The last residue of this target is a phenylalanine, and it sits in the binding site rather than dangling free of it. A bulky, greasy side chain at the very end of a protein is an unusual landmark, and the binder discussed here meets it with residues from two of its helices. The target is a DUF2513 domain-containing protein from *Neisseria*, and the binder is a 92-residue, three-helix miniprotein. Structures and binding changes alike were computed by a model from predicted interfaces; nothing was measured.

Target sequence: MKRGWDLIREILTALEEADGTDVRLMAKDFPDWPSESVSYHLWLLIQSGLIVGRCNHDMPRKGFQCYGVCMTWTGQEFLAAVRSDTAWKKIKTLLKNKAVDLSYESIKSAALEALKSSF

Starting binder: SREERERLKREFREAALEAIEALDEIPGDSQANRDYKALNGFFLVVSQVIFQELMRKAAAGEGDVEEIFERARRIIENLREAIERARRRAAQ

Modelled complex:
Amino acid sequence: MKRGWDLIREILTALEEADGTDVRLMAKDFPDWPSESVSYHLWLLIQSGLIVGRCNHDMPRKGFQCYGVCMTWTGQEFLAAVRSDTAWKKIKTLLKNKAVDLSYESIKSAALEALKSSF
Amino acid sequence: SREERERLKREFREAALEAIEALDEIPGDSQANRDYKALNGFFLVVSQVIFQELMRKAAAGEGDVEEIFERARRIIENLREAIERARRRAAQ
Repeated sequence: MKRGWDLIREILTALEEADGTDVRLMAKDFPDWPSESVSYHLWLLIQSGLIVGRCNHDMPRKGFQCYGVCMTWTGQEFLAAVRSDTAWKKIKTLLKNKAVDLSYESIKSAALEALKSSF
Repeated sequence: SREERERLKREFREAALEAIEALDEIPGDSQANRDYKALNGFFLVVSQVIFQELMRKAAAGEGDVEEIFERARRIIENLREAIERARRRAAQ
């Protein structure tokens, strides 16, 4: 996932820059990344509701292709937060500056603790 | 109002806990499932940070309170949509 976060940020940024156009972003639009990796991350973003787009299959397989059309409101909030120095600092504090492993289990543990103390 | 802030905090807490339950139901047996859970777990953390800042601003009278509450309600709504997606994925 570490390199996947960089690609996710690049995809969201590219969709932000393409806003208001008829552009559909796909693997060829990210030539510095393996095509399969781009398609995989587009699929993850679509499945997670961060972008609007479509894939030729329900899940990754040979010949898997996806395109992204735009960010949802959720995607815009996500991108804004990860680019804001202030919000990013608070996110790292919530995760207790243990960003080395952004596994679900470590993220879940931090989120649960924050919910107990803040809400 | 203070009453609205407290109501929104309760709603957010309930949605966040349910989102964690929904993600926990997704098996961690494939890379795709592990990545999905990590991304959505991180999205939950982002949501908590934004929501907390919105509640702080509302309590401090910083900015347009109605706009703050609308944005807070949107965050809760987005979490509920994420719960539905996670539940559908877990059912597959």

The landmark is target F119. Near it, target L94, A111 and L115 form a greasy patch. Further along lie target W5, F78, W88, I91 and L95, which surround binder F42, and then a more polar edge with target Y40, Q47 and S48. Binder helix 2 runs through the middle of the site, with helices 1 and 3 on its flanks. In each trial, substitutions were made in the best design so far, called the parent sequence.

## Trial 1: R13→K, Y36→F, Q48→I, Q52→L

My guess, from the modelling, is that these four substitutions together strengthened binding, so they were carried forward. On helix 1, R13 had hydrogen-bonded to the backbone of target L115 and lain against F119; K13 kept only the F119 contact. On helix 2, F36 touched target Q47 and S48 where Y36 had touched L44 and Q47. I48 kept Q48's contacts with L94 and L115 and added A111. L52 gave up Q52's hydrogen bond to S118 but still covered F119. Greasy side chains at 48 and 52 probably suited this greasy patch, though no single substitution can be credited.

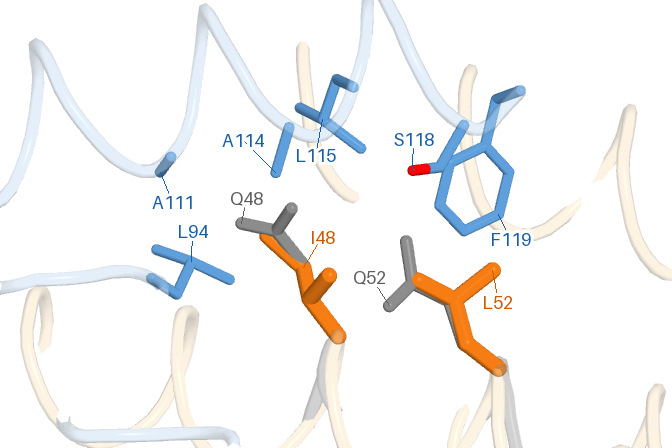
Q48→I and Q52→L beside target L94, A111, A114, L115, S118 and F119, with the old side chains gray, the new ones orange and the target blue. Here and below, any dashes link polar atoms that lie close in one sampled model; the text goes by what most predictions agree on, which may be fewer bonds.

## Trial 2: G41→A

G41→A, placed in the parent sequence, was predicted to leave binding about where it was, and it was not kept. G41, in the middle of helix 2, only grazed target Y104 and I107; A41 made firmer contact with both. Nearby, the backbone hydrogen bond to Y104 passed from binder I20 to D24. The added methyl group is small, which may be why so little changed.

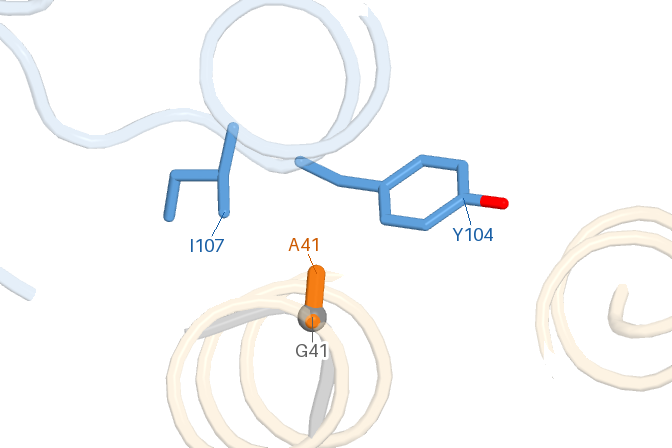
G41→A beside target Y104 and I107.

## Trial 3: R89→K

For the R89→K variant, the modelled interface bound about as well as before, and the parent sequence stood. Residue 89 lies near the end of helix 3, where both arginine and lysine only brushed target W43 and Q47. The positive charge was also preserved, so a near-neutral result is what one might expect.

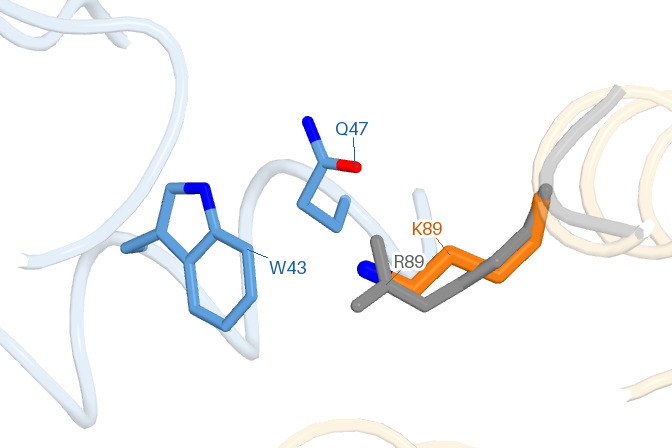
R89→K near target W43 and Q47.

## Trial 4: A38→T

With A38→T, the binder was predicted to bind more strongly than the parent sequence, and the substitution was carried forward. A38, on helix 2, had loose contacts with target W5, L102, Y104 and I107. T38 kept these and added equally light ones to M1 and S103. Elsewhere, the side chain of binder R85 gained a hydrogen bond to the backbone of S48. Threonine's slightly larger side chain may have filled space better, but contacts this light explain the gain only in part.

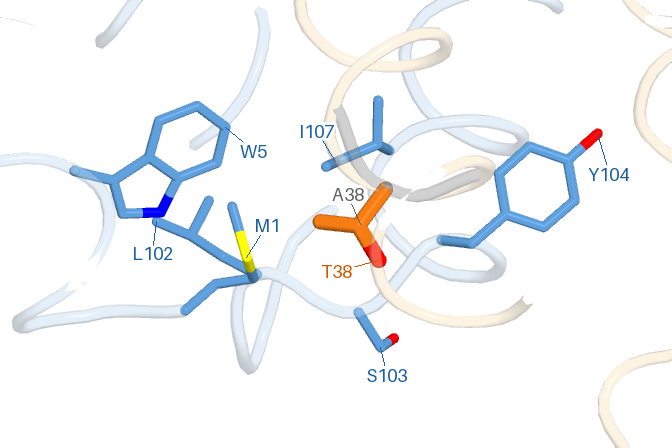
A38→T near target M1, W5, L102, S103, Y104 and I107.

## Trial 5: E77→Q

Our model estimated that E77→Q hardly changed binding, and it was set aside. Residue 77, on helix 3, had no lasting contact with the target as either glutamate or glutamine. Removing a charge that faced no partner probably cost nothing.

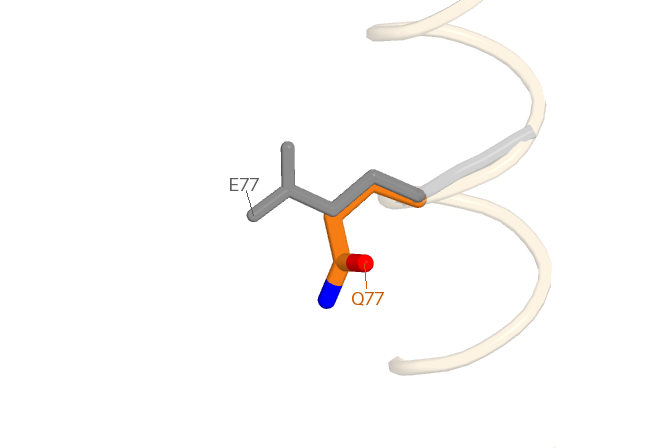
E77→Q, with no target residue close enough to be drawn.

## Trial 6: A16→G, V49→P, L52→V, E53→V

The variant with these four substitutions was predicted to bind the target worse than the parent sequence, and it was dropped. G16 hardly reached target L115, which A16 had touched. P49 kept K90 but lost I91, and V52 kept F119 but lost S118. E53 had formed a salt bridge with target K90, while V53 merely skimmed it. Losing that pairing of opposite charges is one plausible cause, but the four changes cannot be separated.

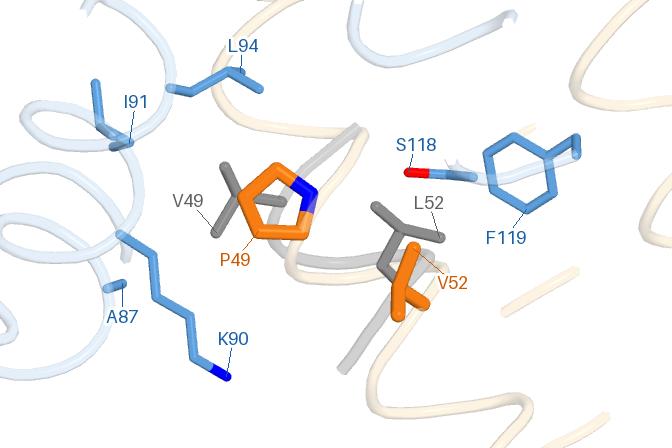
V49→P and L52→V beside target A87, K90, I91, L94, S118 and F119.

## Trial 7: L17→I, L39→M, G41→R, F51→A

My guess, again from the modelling, is that this combination weakened binding severely; the parent sequence was retained. I17 had a looser hold on target L115 than L17. M39 swapped W5 for I8 while keeping target L44. R41 reached Y104 and I107 but also came near K108, which carries the same charge. A51 still touched F119, and binder L23 lost its contact with Y104. Alanine offers F119 far less surface than phenylalanine, which may have contributed to the loss.

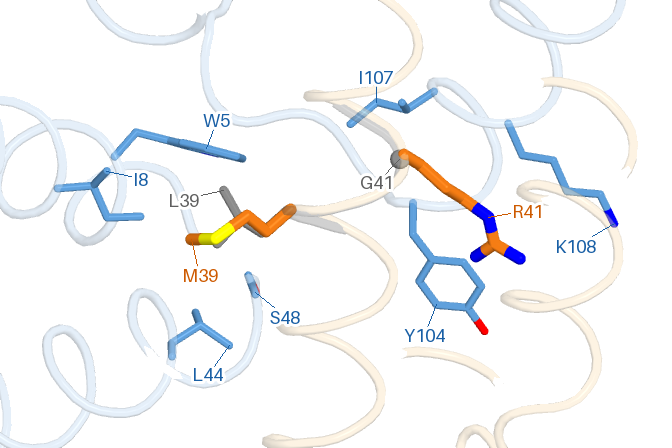
L39→M and G41→R near target W5, I8, L44, S48, Y104, I107 and K108.

## Trial 8: L23→V, I48→Q, L52→A, R85→A

These four substitutions, placed in the parent sequence, were predicted to shift binding strongly in the unfavorable direction, and none was kept. V23 still met target Y104. Q48 held A111 and L115, and its side chain even hydrogen-bonded to the A111 backbone. A52, however, lost S118 and only skimmed F119, while A85 lost R85's hydrogen bond to the S48 backbone and its contact with G49. The small alanine at 52 probably left F119 poorly covered, but the share of each change is unknown.

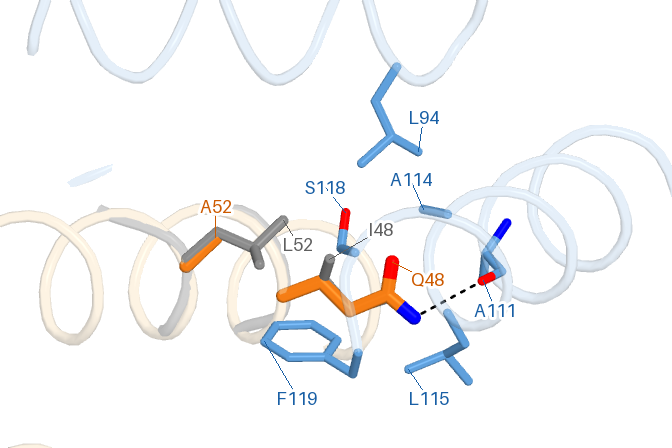
I48→Q and L52→A beside target L94, A111, A114, L115, S118 and F119.

## Trial 9: R89→W

For the R89→W variant, the predicted interface bound about the same, so the parent sequence remained. W89 kept R89's contact with target W43 and added Q47, while binder D35 lost its contact with target L44. A large aromatic ring brought no clear benefit here, perhaps because the gain and the loss offset each other.

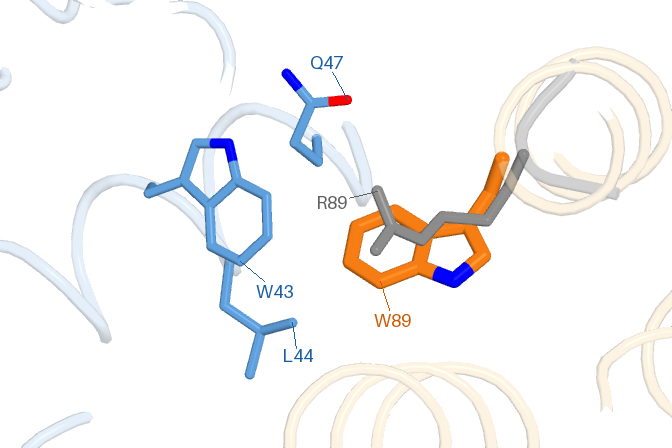
R89→W near target W43, L44 and Q47.

## Trial 10: F43→N

With F43→N, the binder was expected to bind more strongly than the parent sequence, and the substitution was carried forward. F43, on helix 2, had rested against target T74; N43 touched F78 instead. Three neighboring contacts disappeared: binder F36 with S48, V46 with I91, and I50 with A81. The contacts do not account for this improvement. If anything, they would suggest a loss.

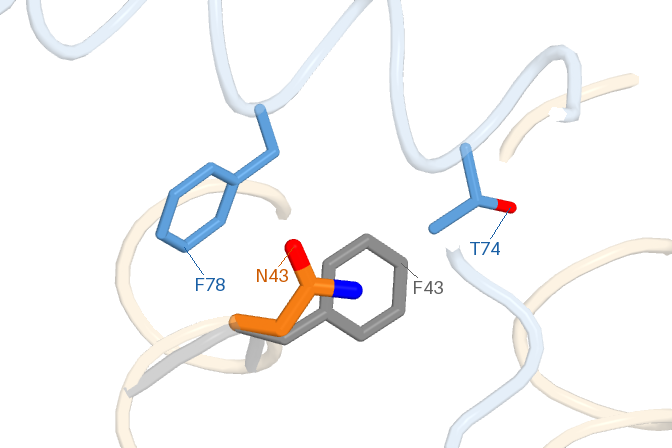
F43→N near target T74 and F78.

## Trial 11: D35→W, T38→F, G41→M, R71→H

Our model estimated that this set sharply diminished binding, and it was rejected. The binder also settled in a shifted position. D35 had hydrogen-bonded to target Y40 and touched M1 and L44; W35 met Y40, W43, M59 and P60. F38 and M41 made broader contacts than T38 and G41, and H71 replaced R71's salt bridge to E77 with a hydrogen bond. Three much bulkier side chains on one helix may have forced the shift, so more contact did not mean better predicted binding.

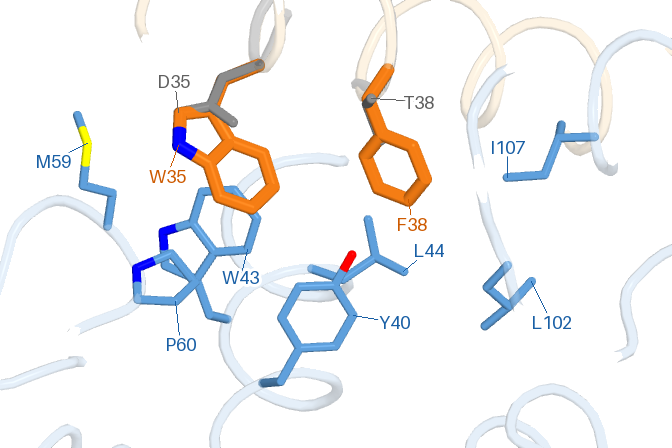
T38→F and D35→W near target Y40, W43, L44, M59, P60, L102 and I107, with the old binder laid onto the new pose.

## Trial 12: F12→Y, L17→D, I20→R, F36→L

The variant carrying these substitutions was predicted to bind the target worse, and the parent sequence was kept. Y12 held F119 but lost target L115, and D17 scarcely met L115. R20 kept I20's contacts with K108 and L112. L36 exchanged Q47 for target W43 and L44. A charged aspartate is a poor match for greasy L115, which may be part of the reason.

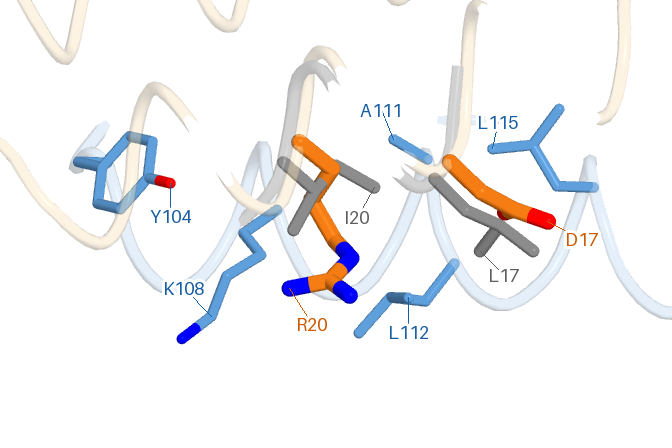
I20→R and L17→D near target Y104, K108, A111, L112 and L115.

## Trial 13: K9→R, N40→F, F42→L, R71→K

My guess, on the model's evidence, is that this group weakened binding, and it was not adopted. R9 kept F119 and gained a side-chain hydrogen bond to the S118 backbone. K71 preserved the salt bridge with E77. N40 had hydrogen-bonded to target S48, but F40 found no steady partner. L42 held W5 and F78 while losing V82, W88, I91, L95 and L102. Phenylalanine's side chain cannot replace the hydrogen bond from N40, a likely but unisolated cost.

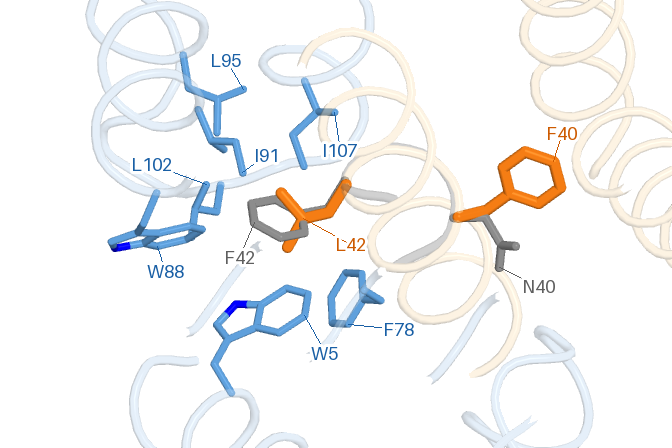
F42→L and N40→F near target W5, F78, W88, I91, L95, L102 and I107.

## Trial 14: F12→M, N43→E, L44→W, R85→K

This set, placed in the parent sequence, was predicted to shift binding far in the unfavorable direction, and it was discarded. M12 kept F119 but not L115. E43 touched target L50 and F78. Binder L44 had only grazed A111, and W44 touched nothing lastingly. K85 made weaker contacts than R85 and lost S48. Glutamate's charge probably sat badly beside greasy L50 and F78, though the other changes could matter as much.

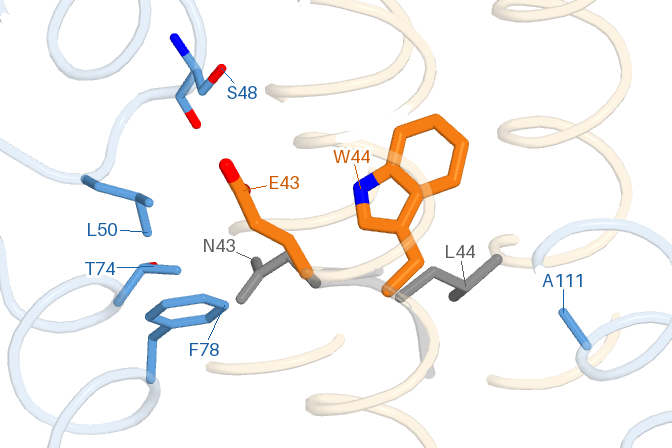
N43→E and L44→W near target S48, L50, T74, F78 and A111.

## Trial 15: F42→M

For the F42→M variant, the modelled interface bound much the same, and the parent sequence stood. F42 sat among target W5, F78, V82, W88, I91, L95 and L102. M42 kept W5, F78, L95 and L102 but lost the other three, while binder T38 gained W5. Methionine is also greasy and fairly large, which may explain why the change was tolerated.

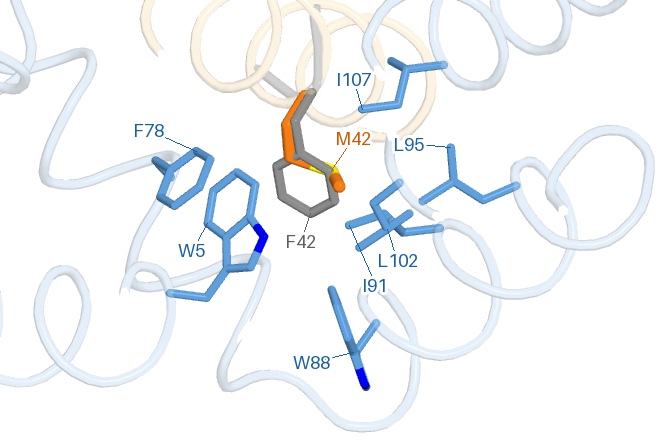
F42→M near target W5, F78, W88, I91, L95, L102 and I107.

## Trial 16: A32→Y, F36→H, L39→H, L52→H

With these four substitutions, the binder was predicted to bind less strongly, and they were left behind. The pose shifted again. Y32 traded target W43 for M59, and H36 barely met M59. H39 left W5 and L44 for W43 and Q47, gaining a hydrogen bond to Q47. H52 kept F119 and reached W88 and I91. Binder D35 lost its contacts with M1, Y40 and L44. Replacing three greasy side chains with more polar histidines probably suited this surface poorly.

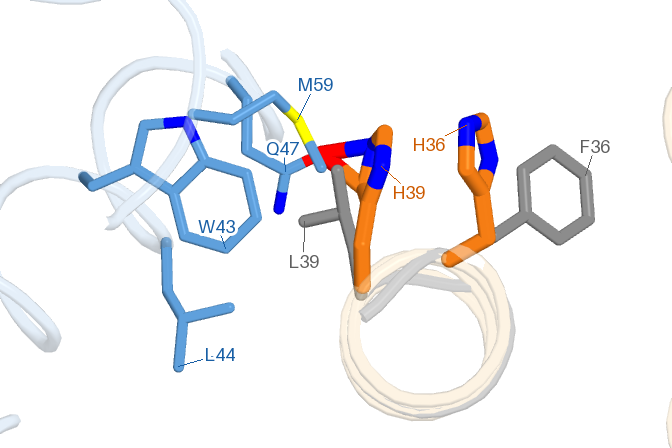
L39→H and F36→H near target W43, L44, Q47 and M59, with the old binder laid onto the new pose.

## Trial 17: K37→M, N43→L, V45→M, R85→T

Our model estimated that this combination diminished binding, and the parent sequence was kept. M37 retained K37's contact with target Y104. L43 kept F78 and added L50, and M45 kept L94 but exchanged L95 for A110 and A111. T85 lost R85's contacts with S48 and G49. Threonine is much shorter than arginine, which may explain that local loss, but not necessarily the whole result.

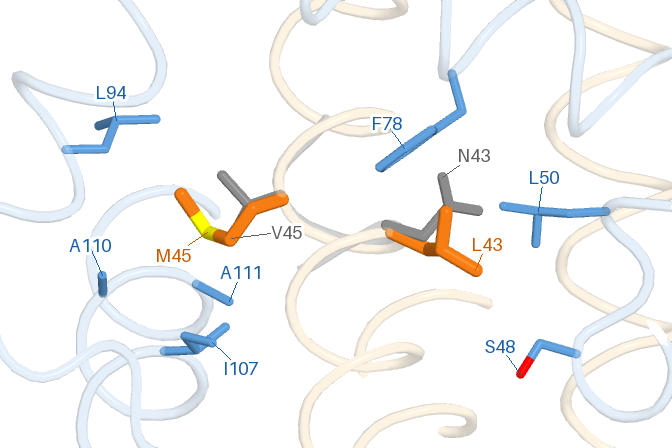
V45→M and N43→L near target S48, L50, F78, L94, I107, A110 and A111.

## Trial 18: L44→A

The L44→A variant was predicted to bind the target about as well as the parent sequence, and it was not carried forward. Binder L44 had only skimmed target A111, and A44 lost even that. The R85 side chain gained a hydrogen bond to the S48 backbone, while D35 lost M1. A side chain doing so little could probably be trimmed at little cost.

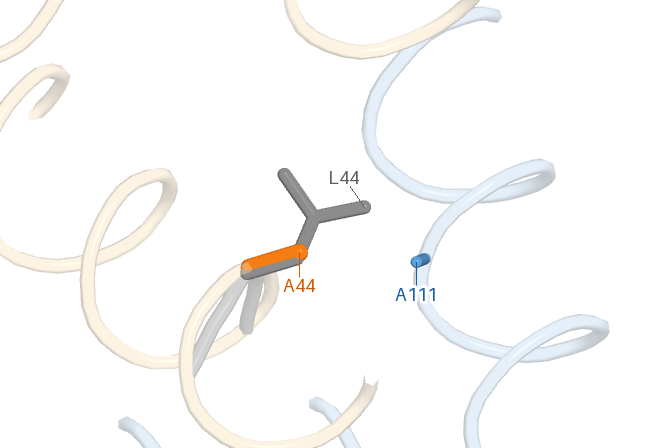
L44→A near target A111.

## The best design and what this target wants

The best design overall was the parent sequence left by trial 10. It combined R13→K, Y36→F, Q48→I, Q52→L, A38→T and F43→N, and was predicted to bind far better than the starting binder.

Final binder: SREERERLKREFKEAALEAIEALDEIPGDSQANRDFKTLNGFNLVVSIVIFLELMRKAAAGEGDVEEIFERARRIIENLREAIERARRRAAQ

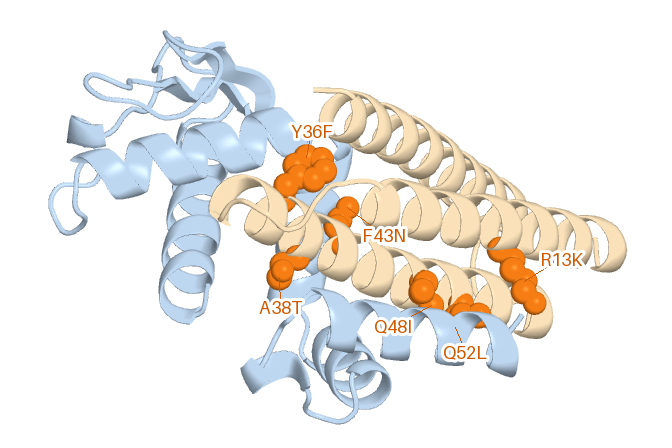
The whole final complex, with the target pale blue, the binder pale orange, and the side chains that differ from the start shown as orange spheres.

The predictions favor a greasy cover over target F119 and L115, built from binder F12, L17, I48, F51 and L52. Every departure from these residues came in a losing group, so the pattern is consistent but no single position is proven. At position 42, a large greasy side chain is favored; methionine served about as well as phenylalanine.

Polar partners seem worth keeping where the target offers a match: D35 for Y40, N40 for S48, E53 for K90 and R71 for E77. Their replacements also appeared only in losing groups. The clearest single gains were threonine at 38 and asparagine at 43, the latter still unexplained.

Positions 77 and 89 tolerated the changes tried, and 41 and 44 accepted alanine. Larger side chains at 41 and 44 appeared only in badly losing groups. The predictions therefore advise against crowding the middle of helix 2, placing charge against greasy patches, or shrinking the residues that cover F119.